User: The target is a DUF4258 domain-containing protein from Burkholderiaceae: MTTNRDWEALIHKIAQGGGRVEFTDHAWKQMDARDISSSMAMDTLRNGRIIRPPQVNDATGETKCRMEHYCAGEEVRVVVAVTGTGANTAVVITAFTTSE

The starting design is a 93-residue minibinder: MSEKILEKYKELLELVKEKFEKEKSSLSEEKIKRFQKIFESLEKAAEEGKRELIENSWFDLMDMVDLLSDEDYDEIMNMAVEVEELIDEEEKQ

Structure prediction before any mutation:
Amino acid sequence: MTTNRDWEALIHKIAQGGGRVEFTDHAWKQMDARDISSSMAMDTLRNGRIIRPPQVNDATGETKCRMEHYCAGEEVRVVVAVTGTGANTAVVITAFTTSE
Amino acid sequence: MSEKILEKYKELLELVKEKFEKEKSSLSEEKIKRFQKIFESLEKAAEEGKRELIENSWFDLMDMVDLLSDEDYDEIMNMAVEVEELIDEEEKQ
């Protein structure tokens, strides 16, 4: 059974230099519109927590995770996808902030 | 859960439905079936009115709207962020 902590650790490892982080064109567009820098997103992937259960898509092998981190006065949330627990690449699908 | 969250979530679902109907003719039968299956689960979350179900629907929403044009995806997901903002406001009270 893969737990939130297991997915969290995988994403931390990838973002901290153990792999590659890619951003979709849509992620770039959304981040630009919301004034979220790539360093804010990377900080969230490196140091964030997974609170909501990840979604495993058995048909595609993709697992979507939502990483959350307080950064620069805002709660930053990054949706990222990996392909299985042995993934070397994490793909950022979108990011957004919610203010207090 | 406050009525504001449920009302905004229902507005979100109406927007999704509107966009789906607009793009339906350009979607394959398989994509239409996938959209309808996911949409029914989101409607159930709204009907039950439980915050946990609405929060957990985020990924299903993304999978569903990914079938639509980028323009419609953006509009829908901007409203989805508004729902998240309302949820966060309630948690801080």

How does it sit on the target?

Expert: It uses its third and fourth helices. On helix 3, W58, F59 and M62 lie against the target's strands. On helix 4, Y73, D74 and N78 meet a helical part of the target, while E84 and D88 reach a cluster of arginines. All structures and outcomes here are predicted rather than measured.

User: What does N56Q+V81I do to the binder?

Expert: N56 on helix 3 grazes target P53, and V81 on helix 4 rests on target F96. The modelled interface improves, making this the running best. Q56 hydrogen-bonds to the backbone of target P53, I81 stays on target F96, and binder V65 gains contact with target H26. Both larger side chains may reach their partners more easily, but the trial doesn't separate their effects.

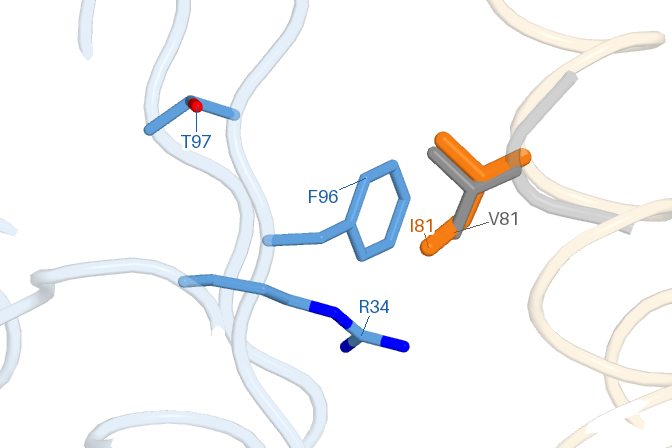
V81I beside target R34, F96 and T97, with the old side chain gray, the new one orange and target residues blue. In every panel, a dashed line is a polar contact in that particular model; some don't hold up in repeat predictions, and the text doesn't count them.

User: What about I81V+E89R?

Expert: I81 sits on target F96, while E89, also on helix 4, has no steady partner. The variant is expected to be a weaker binder than the running best. V81 still meets target F96 and R89 finds no lasting contact, which suggests that isoleucine's extra carbon is useful, though the charge reversal may also matter.

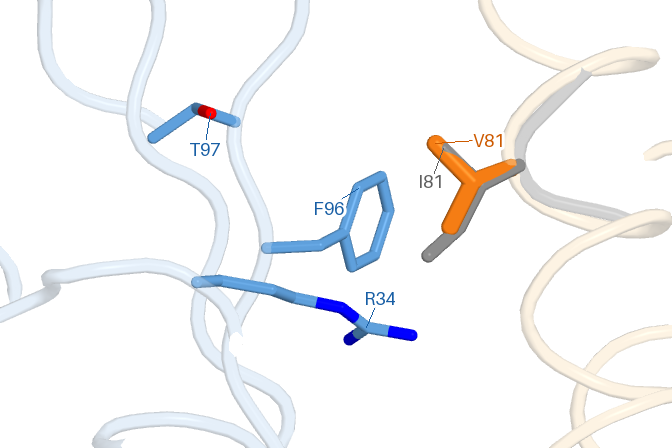
I81V with target R34, F96 and T97.

User: How does F59I+I81M+E84Y fare?

Expert: F59 lies across target P54, Q55, K64 and R66, I81 touches target F96, and E84 forms salt bridges with target R52, R66 and R77. The modelled interface deteriorates sharply, and no reliable pose emerges. Losing both an aromatic ring and a well-paired acid is a plausible cause.

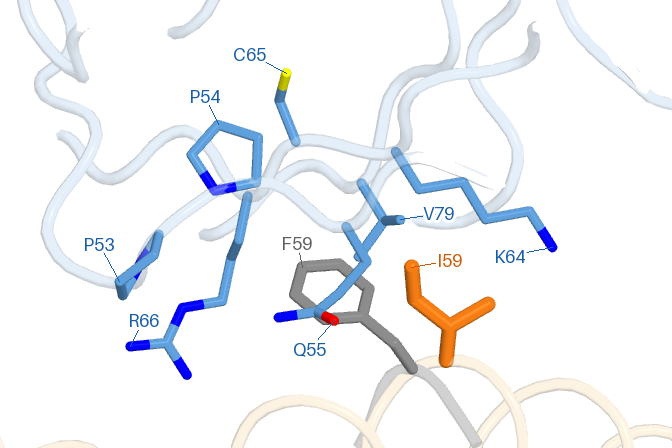
F59I among target P54, Q55, K64 and R66.

User: And M62Y+E84Y+K92R?

Expert: M62 nestles against target V79 and I93, E84 pairs with the target's arginines, and K92, at the end of helix 4, brushes target E100. A much weaker binder is expected. Its placement is too uncertain to read contacts from, but tyrosine may crowd the methionine's site, and it cannot replace glutamate's charge.

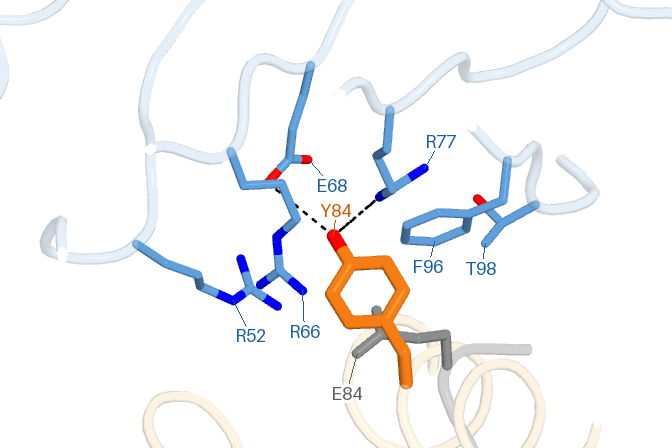
E84Y facing target R52, R66, R77 and F96.

User: What happens with D63Q+V65H?

Expert: On helix 3, D63 forms a salt bridge with target K64, and V65 leans on target H26. The modelled interface deteriorates greatly, leaving no trustworthy pose. Neutralizing the acid could be responsible, as could putting a larger, polar ring in valine's place.

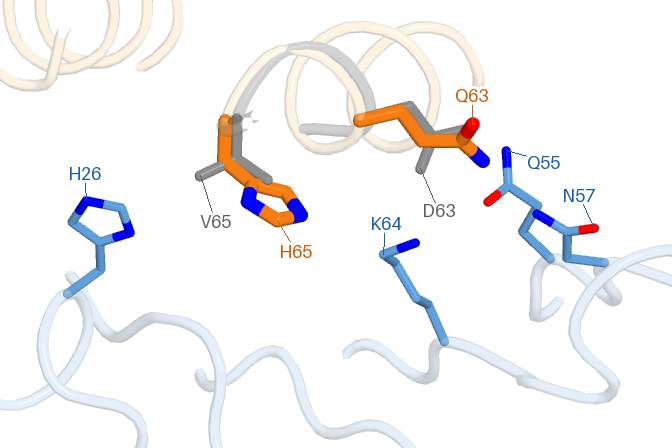
D63Q+V65H laid onto the earlier design's pose, near target H26 and K64.

User: What does M62R+E84V give?

Expert: M62 covers target V79 and I93, and E84 engages the target's arginine cluster. This is expected to be a far weaker binder, with no dependable pose. Arginine probably suits that hydrophobic patch poorly, and valine offers the cluster no countercharge.

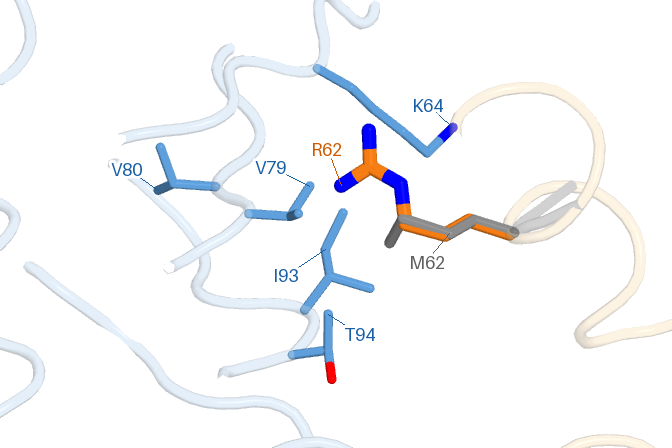
M62R laid onto the earlier design's pose, by target K64, V79 and I93.

User: How about V16M+S41K+N78D?

Expert: V16 on helix 1 and S41 on helix 2 make no steady target contact, while N78 hydrogen-bonds to target R34. The modelled interface improves, and all three mutations join the running best. D78 now forms a salt bridge with that arginine. Adding charge in a side chain of similar shape is the likeliest explanation, since M16 and K41 stay off the interface, although indirect effects remain possible.

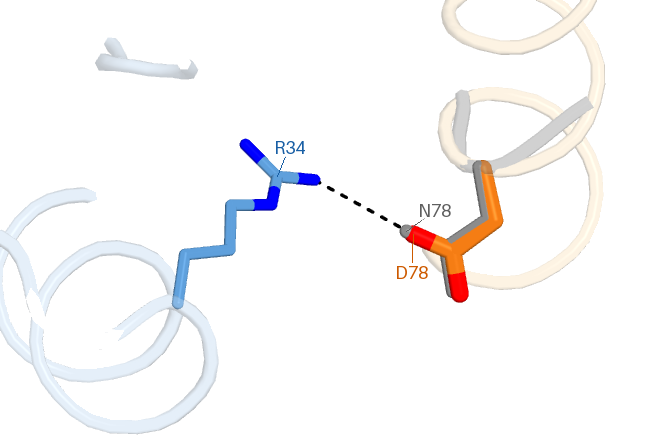
N78D next to target R34.

User: What comes of K10L+W58F?

Expert: K10 on helix 1 has no regular target partner, and W58 rests against target F96. The result is expected to be a much stronger binder and becomes the running best. F58 touches target R66 as well as F96, and binder E55 gains a salt bridge to target R52 and a backbone hydrogen bond to target R66, though a few other contacts go. The smaller ring may let helix 3 settle better. L10 remains off the interface but could contribute through the fold.

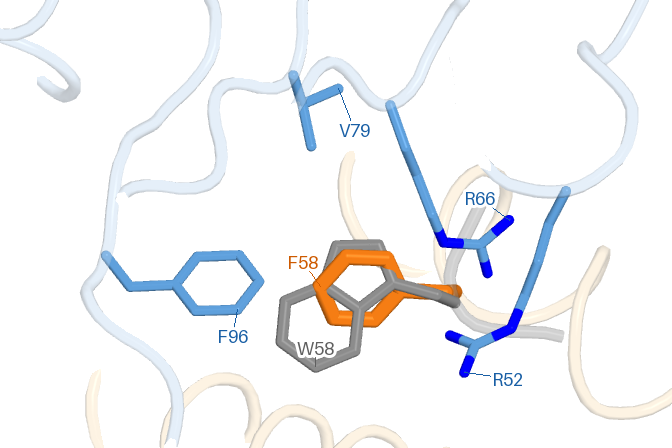
W58F with target R52, R66, V79 and F96.

User: And F59L+D60W?

Expert: F59 now spans target P54, Q55, K64, C65, R66 and V79, while D60 hydrogen-bonds to target Q55. Here the modelled interface deteriorates. W60 keeps a hydrogen bond to that glutamine, but L59 misses target P54 and C65. Leucine seems to fill the site less fully than the flat ring does.

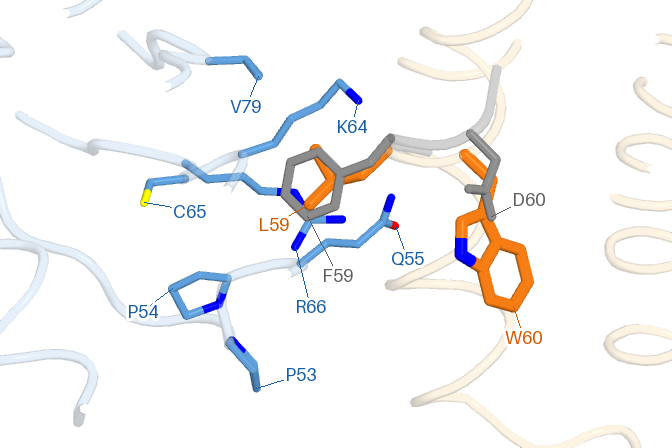
F59L+D60W against target P54, Q55, C65 and R66.

User: What about F59E+E84Q?

Expert: F59 fills that same broad site, and E84 bridges to target R52, R66 and R77. The prediction is a far weaker binder that cannot be placed with confidence. Glutamate presumably loses the ring's packing, while glutamine keeps the shape of E84 without its charge.

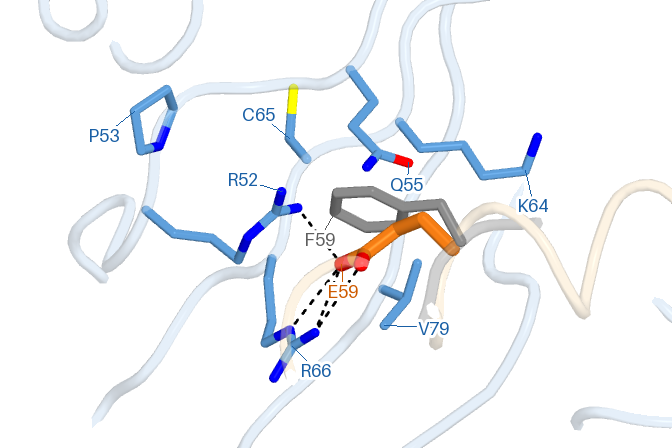
F59E amid target Q55, K64, R66 and V79.

User: How does K22E+M62L+E84F turn out?

Expert: K22 on helix 1 lacks a steady partner, M62 meets target V79 and I93, and E84 holds the target's arginines. The modelled interface deteriorates markedly. E22 stays off the interface, and L62 keeps methionine's contacts while adding target K64 and T94. F84 lies against target R66 and F96 but cannot form salt bridges, which is probably the main cost.

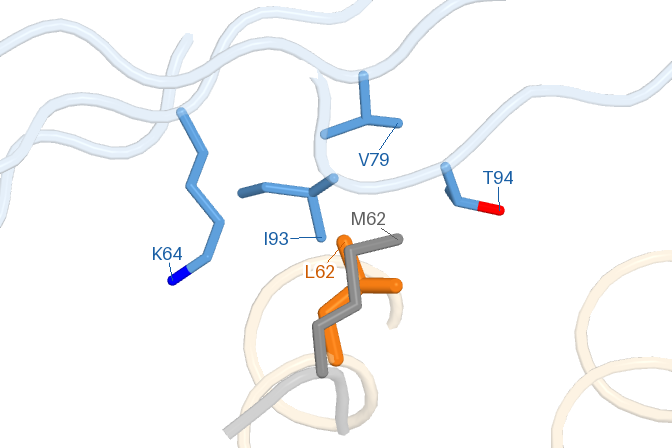
M62L beside target K64, V79, I93 and T94.

User: What is the effect of I81T+K92R?

Expert: I81 presses on target F96, and K92 skims target S99 and E100. This variant is expected to be a much weaker binder. T81 still meets target F96, and R92 only grazes target S99. A small polar side chain may suit the aromatic surface poorly, but the contacts hardly explain so large a drop.

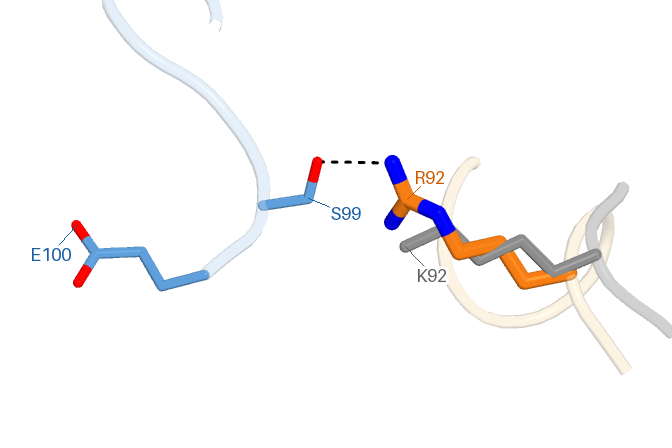
K92R near target S99 and E100.

User: And Q56A+E84Y?

Expert: Q56 hydrogen-bonds to the backbone of target P53 and P54, and E84 pairs with the target's arginine cluster. The modelled interface deteriorates severely. A56 only brushes target Q55, and Y84 scarcely reaches target R66. Polar links vanish from both binding helices, which likely accounts for the result.

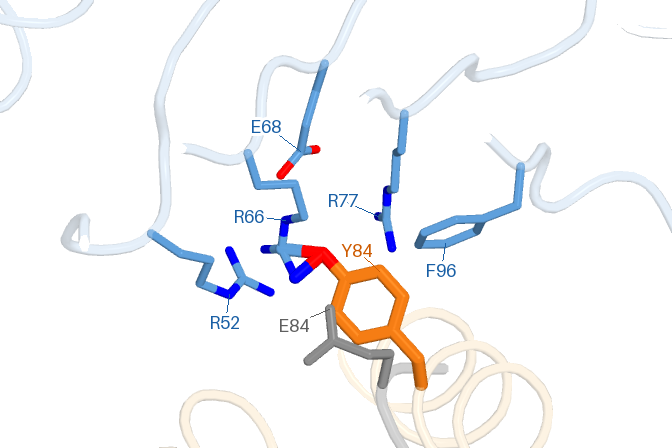
E84Y with target R52, R66, R77 and F96.

User: What does F59S+E84Y do?

Expert: F59 spreads over the target's strands, and E84 balances the arginines nearby. A far weaker binder is expected, and the pose is unresolved. Serine is probably too small and polar to stand in for the ring, compounding the loss of the acid.

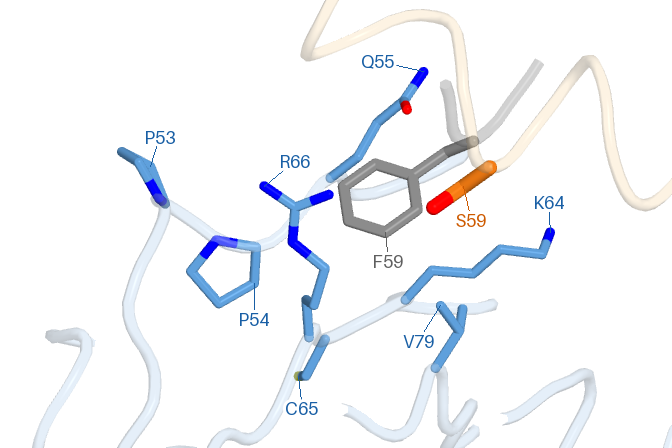
F59S among target P54, Q55, K64, R66 and V79.

User: How about Q56N+F58Y+I81V?

Expert: Q56 bonds to the target's loop at P53 and P54, F58 touches target R66 and F96, and I81 shares that phenylalanine. The modelled interface deteriorates substantially. N56 loses the hydrogen bonds, apparently being too short. Y58 and V81 both keep target F96, but Y58 loses target R66, perhaps because its hydroxyl fits poorly. Any of these could contribute.

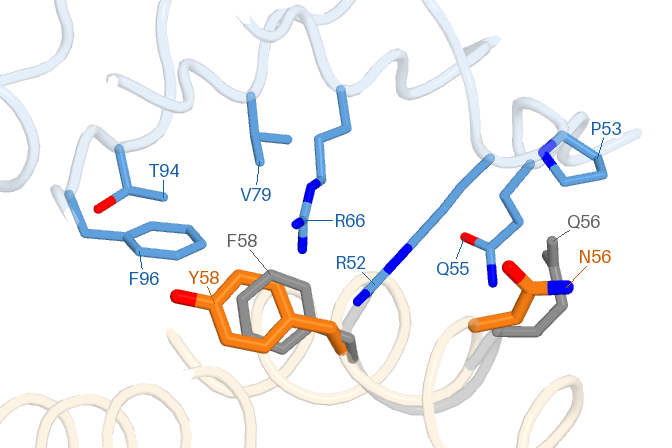
F58Y+Q56N by target P53, Q55, R66 and F96.

User: What happens with E55K+D78L+I87L?

Expert: E55 and D78 form salt bridges with target R52 and R34 respectively, and I87 on helix 4 rests on target R52. The design is expected to be a much weaker binder. K55 puts positive charge beside target R52, while L78 and L87 hardly reach their arginines. Binder E84, D88 and E91 also lose salt bridges, so repulsion and lost charge pairing probably act together.

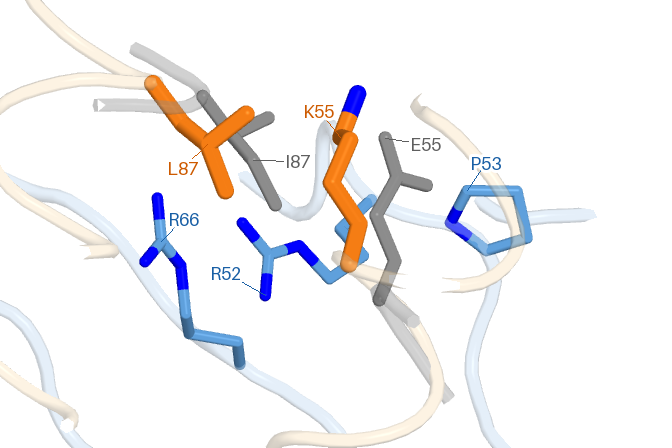
E55K+I87L around target R52, P53 and R66.

User: And V65I+E84F?

Expert: V65 touches target H26, and E84 bridges to target R52, R66 and R77. The modelled interface deteriorates by a wide margin. I65 retains its histidine contact, and F84 lies against those same arginines plus target F96. This suggests that touching the cluster is no substitute for complementing its charge.

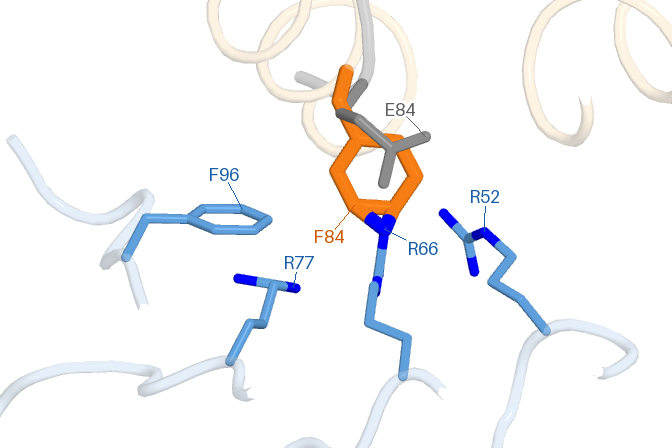
E84F against target R52, R66, R77 and F96.

User: What about I87Y+E91Y?

Expert: From helix 4, both meet target R52, I87 through packing and E91 through a salt bridge. This one is expected to be a weaker binder. Y87 just grazes the arginine, Y91 has no steady partner, and binder E84 and D88 lose salt bridges to target R77 and R52 respectively. The bulky rings may unsettle the charged network.

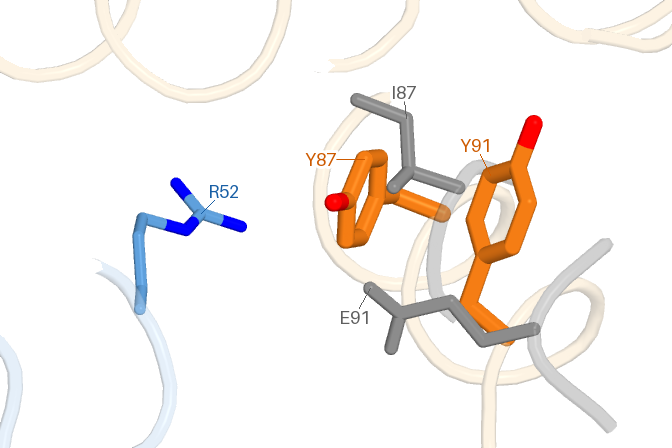
I87Y+E91Y beside target R52.

User: Which design is best overall?

Expert: It is the one carrying K10L+V16M+S41K+N56Q+W58F+N78D+V81I, which has a confidently predicted interface and is expected to be a much stronger binder than the start.

Its sequence is: MSEKILEKYLELLELMKEKFEKEKSSLSEEKIKRFQKIFEKLEKAAEEGKRELIEQSFFDLMDMVDLLSDEDYDEIMDMAIEVEELIDEEEKQ

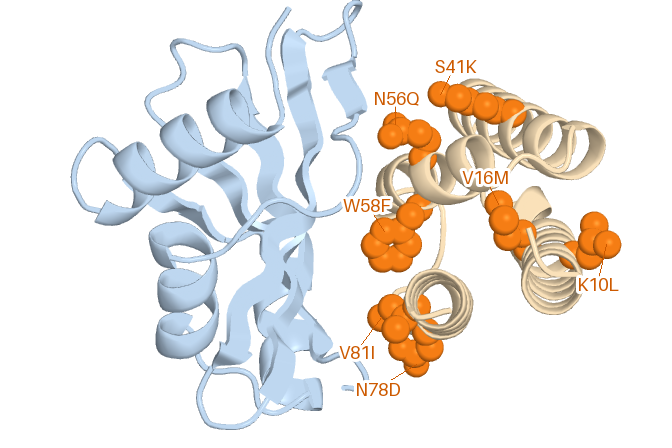
The final complex, with the target pale blue, the binder pale orange and side chains that differ from the start as orange spheres.

User: So what does this target want from a binder?

Expert: The predictions favor a fitted hydrophobic center surrounded by acids. In the center, binder F58 and I81 meet target F96, binder F59 spreads across the strands, and binder M62 covers target V79 and I93. Alongside them, binder Q56 has the length to hydrogen-bond to the target's loop backbone.

The favored acids are E84 facing target R52, R66 and R77, supported by binder E55, D88 and E91, along with D78 at target R34 and D63 at target K64. Every variant that replaces E84 is expected to bind much more weakly, although each carries other mutations too.

The predictions argue against neutralizing or reversing those acids, trading the ring at binder position 59 for a smaller or charged side chain, or putting arginine or tyrosine at 62. They also lean against rings larger than phenylalanine at 58 and smaller or polar residues at 81. Because the mutations come in groups, each preference remains an inference.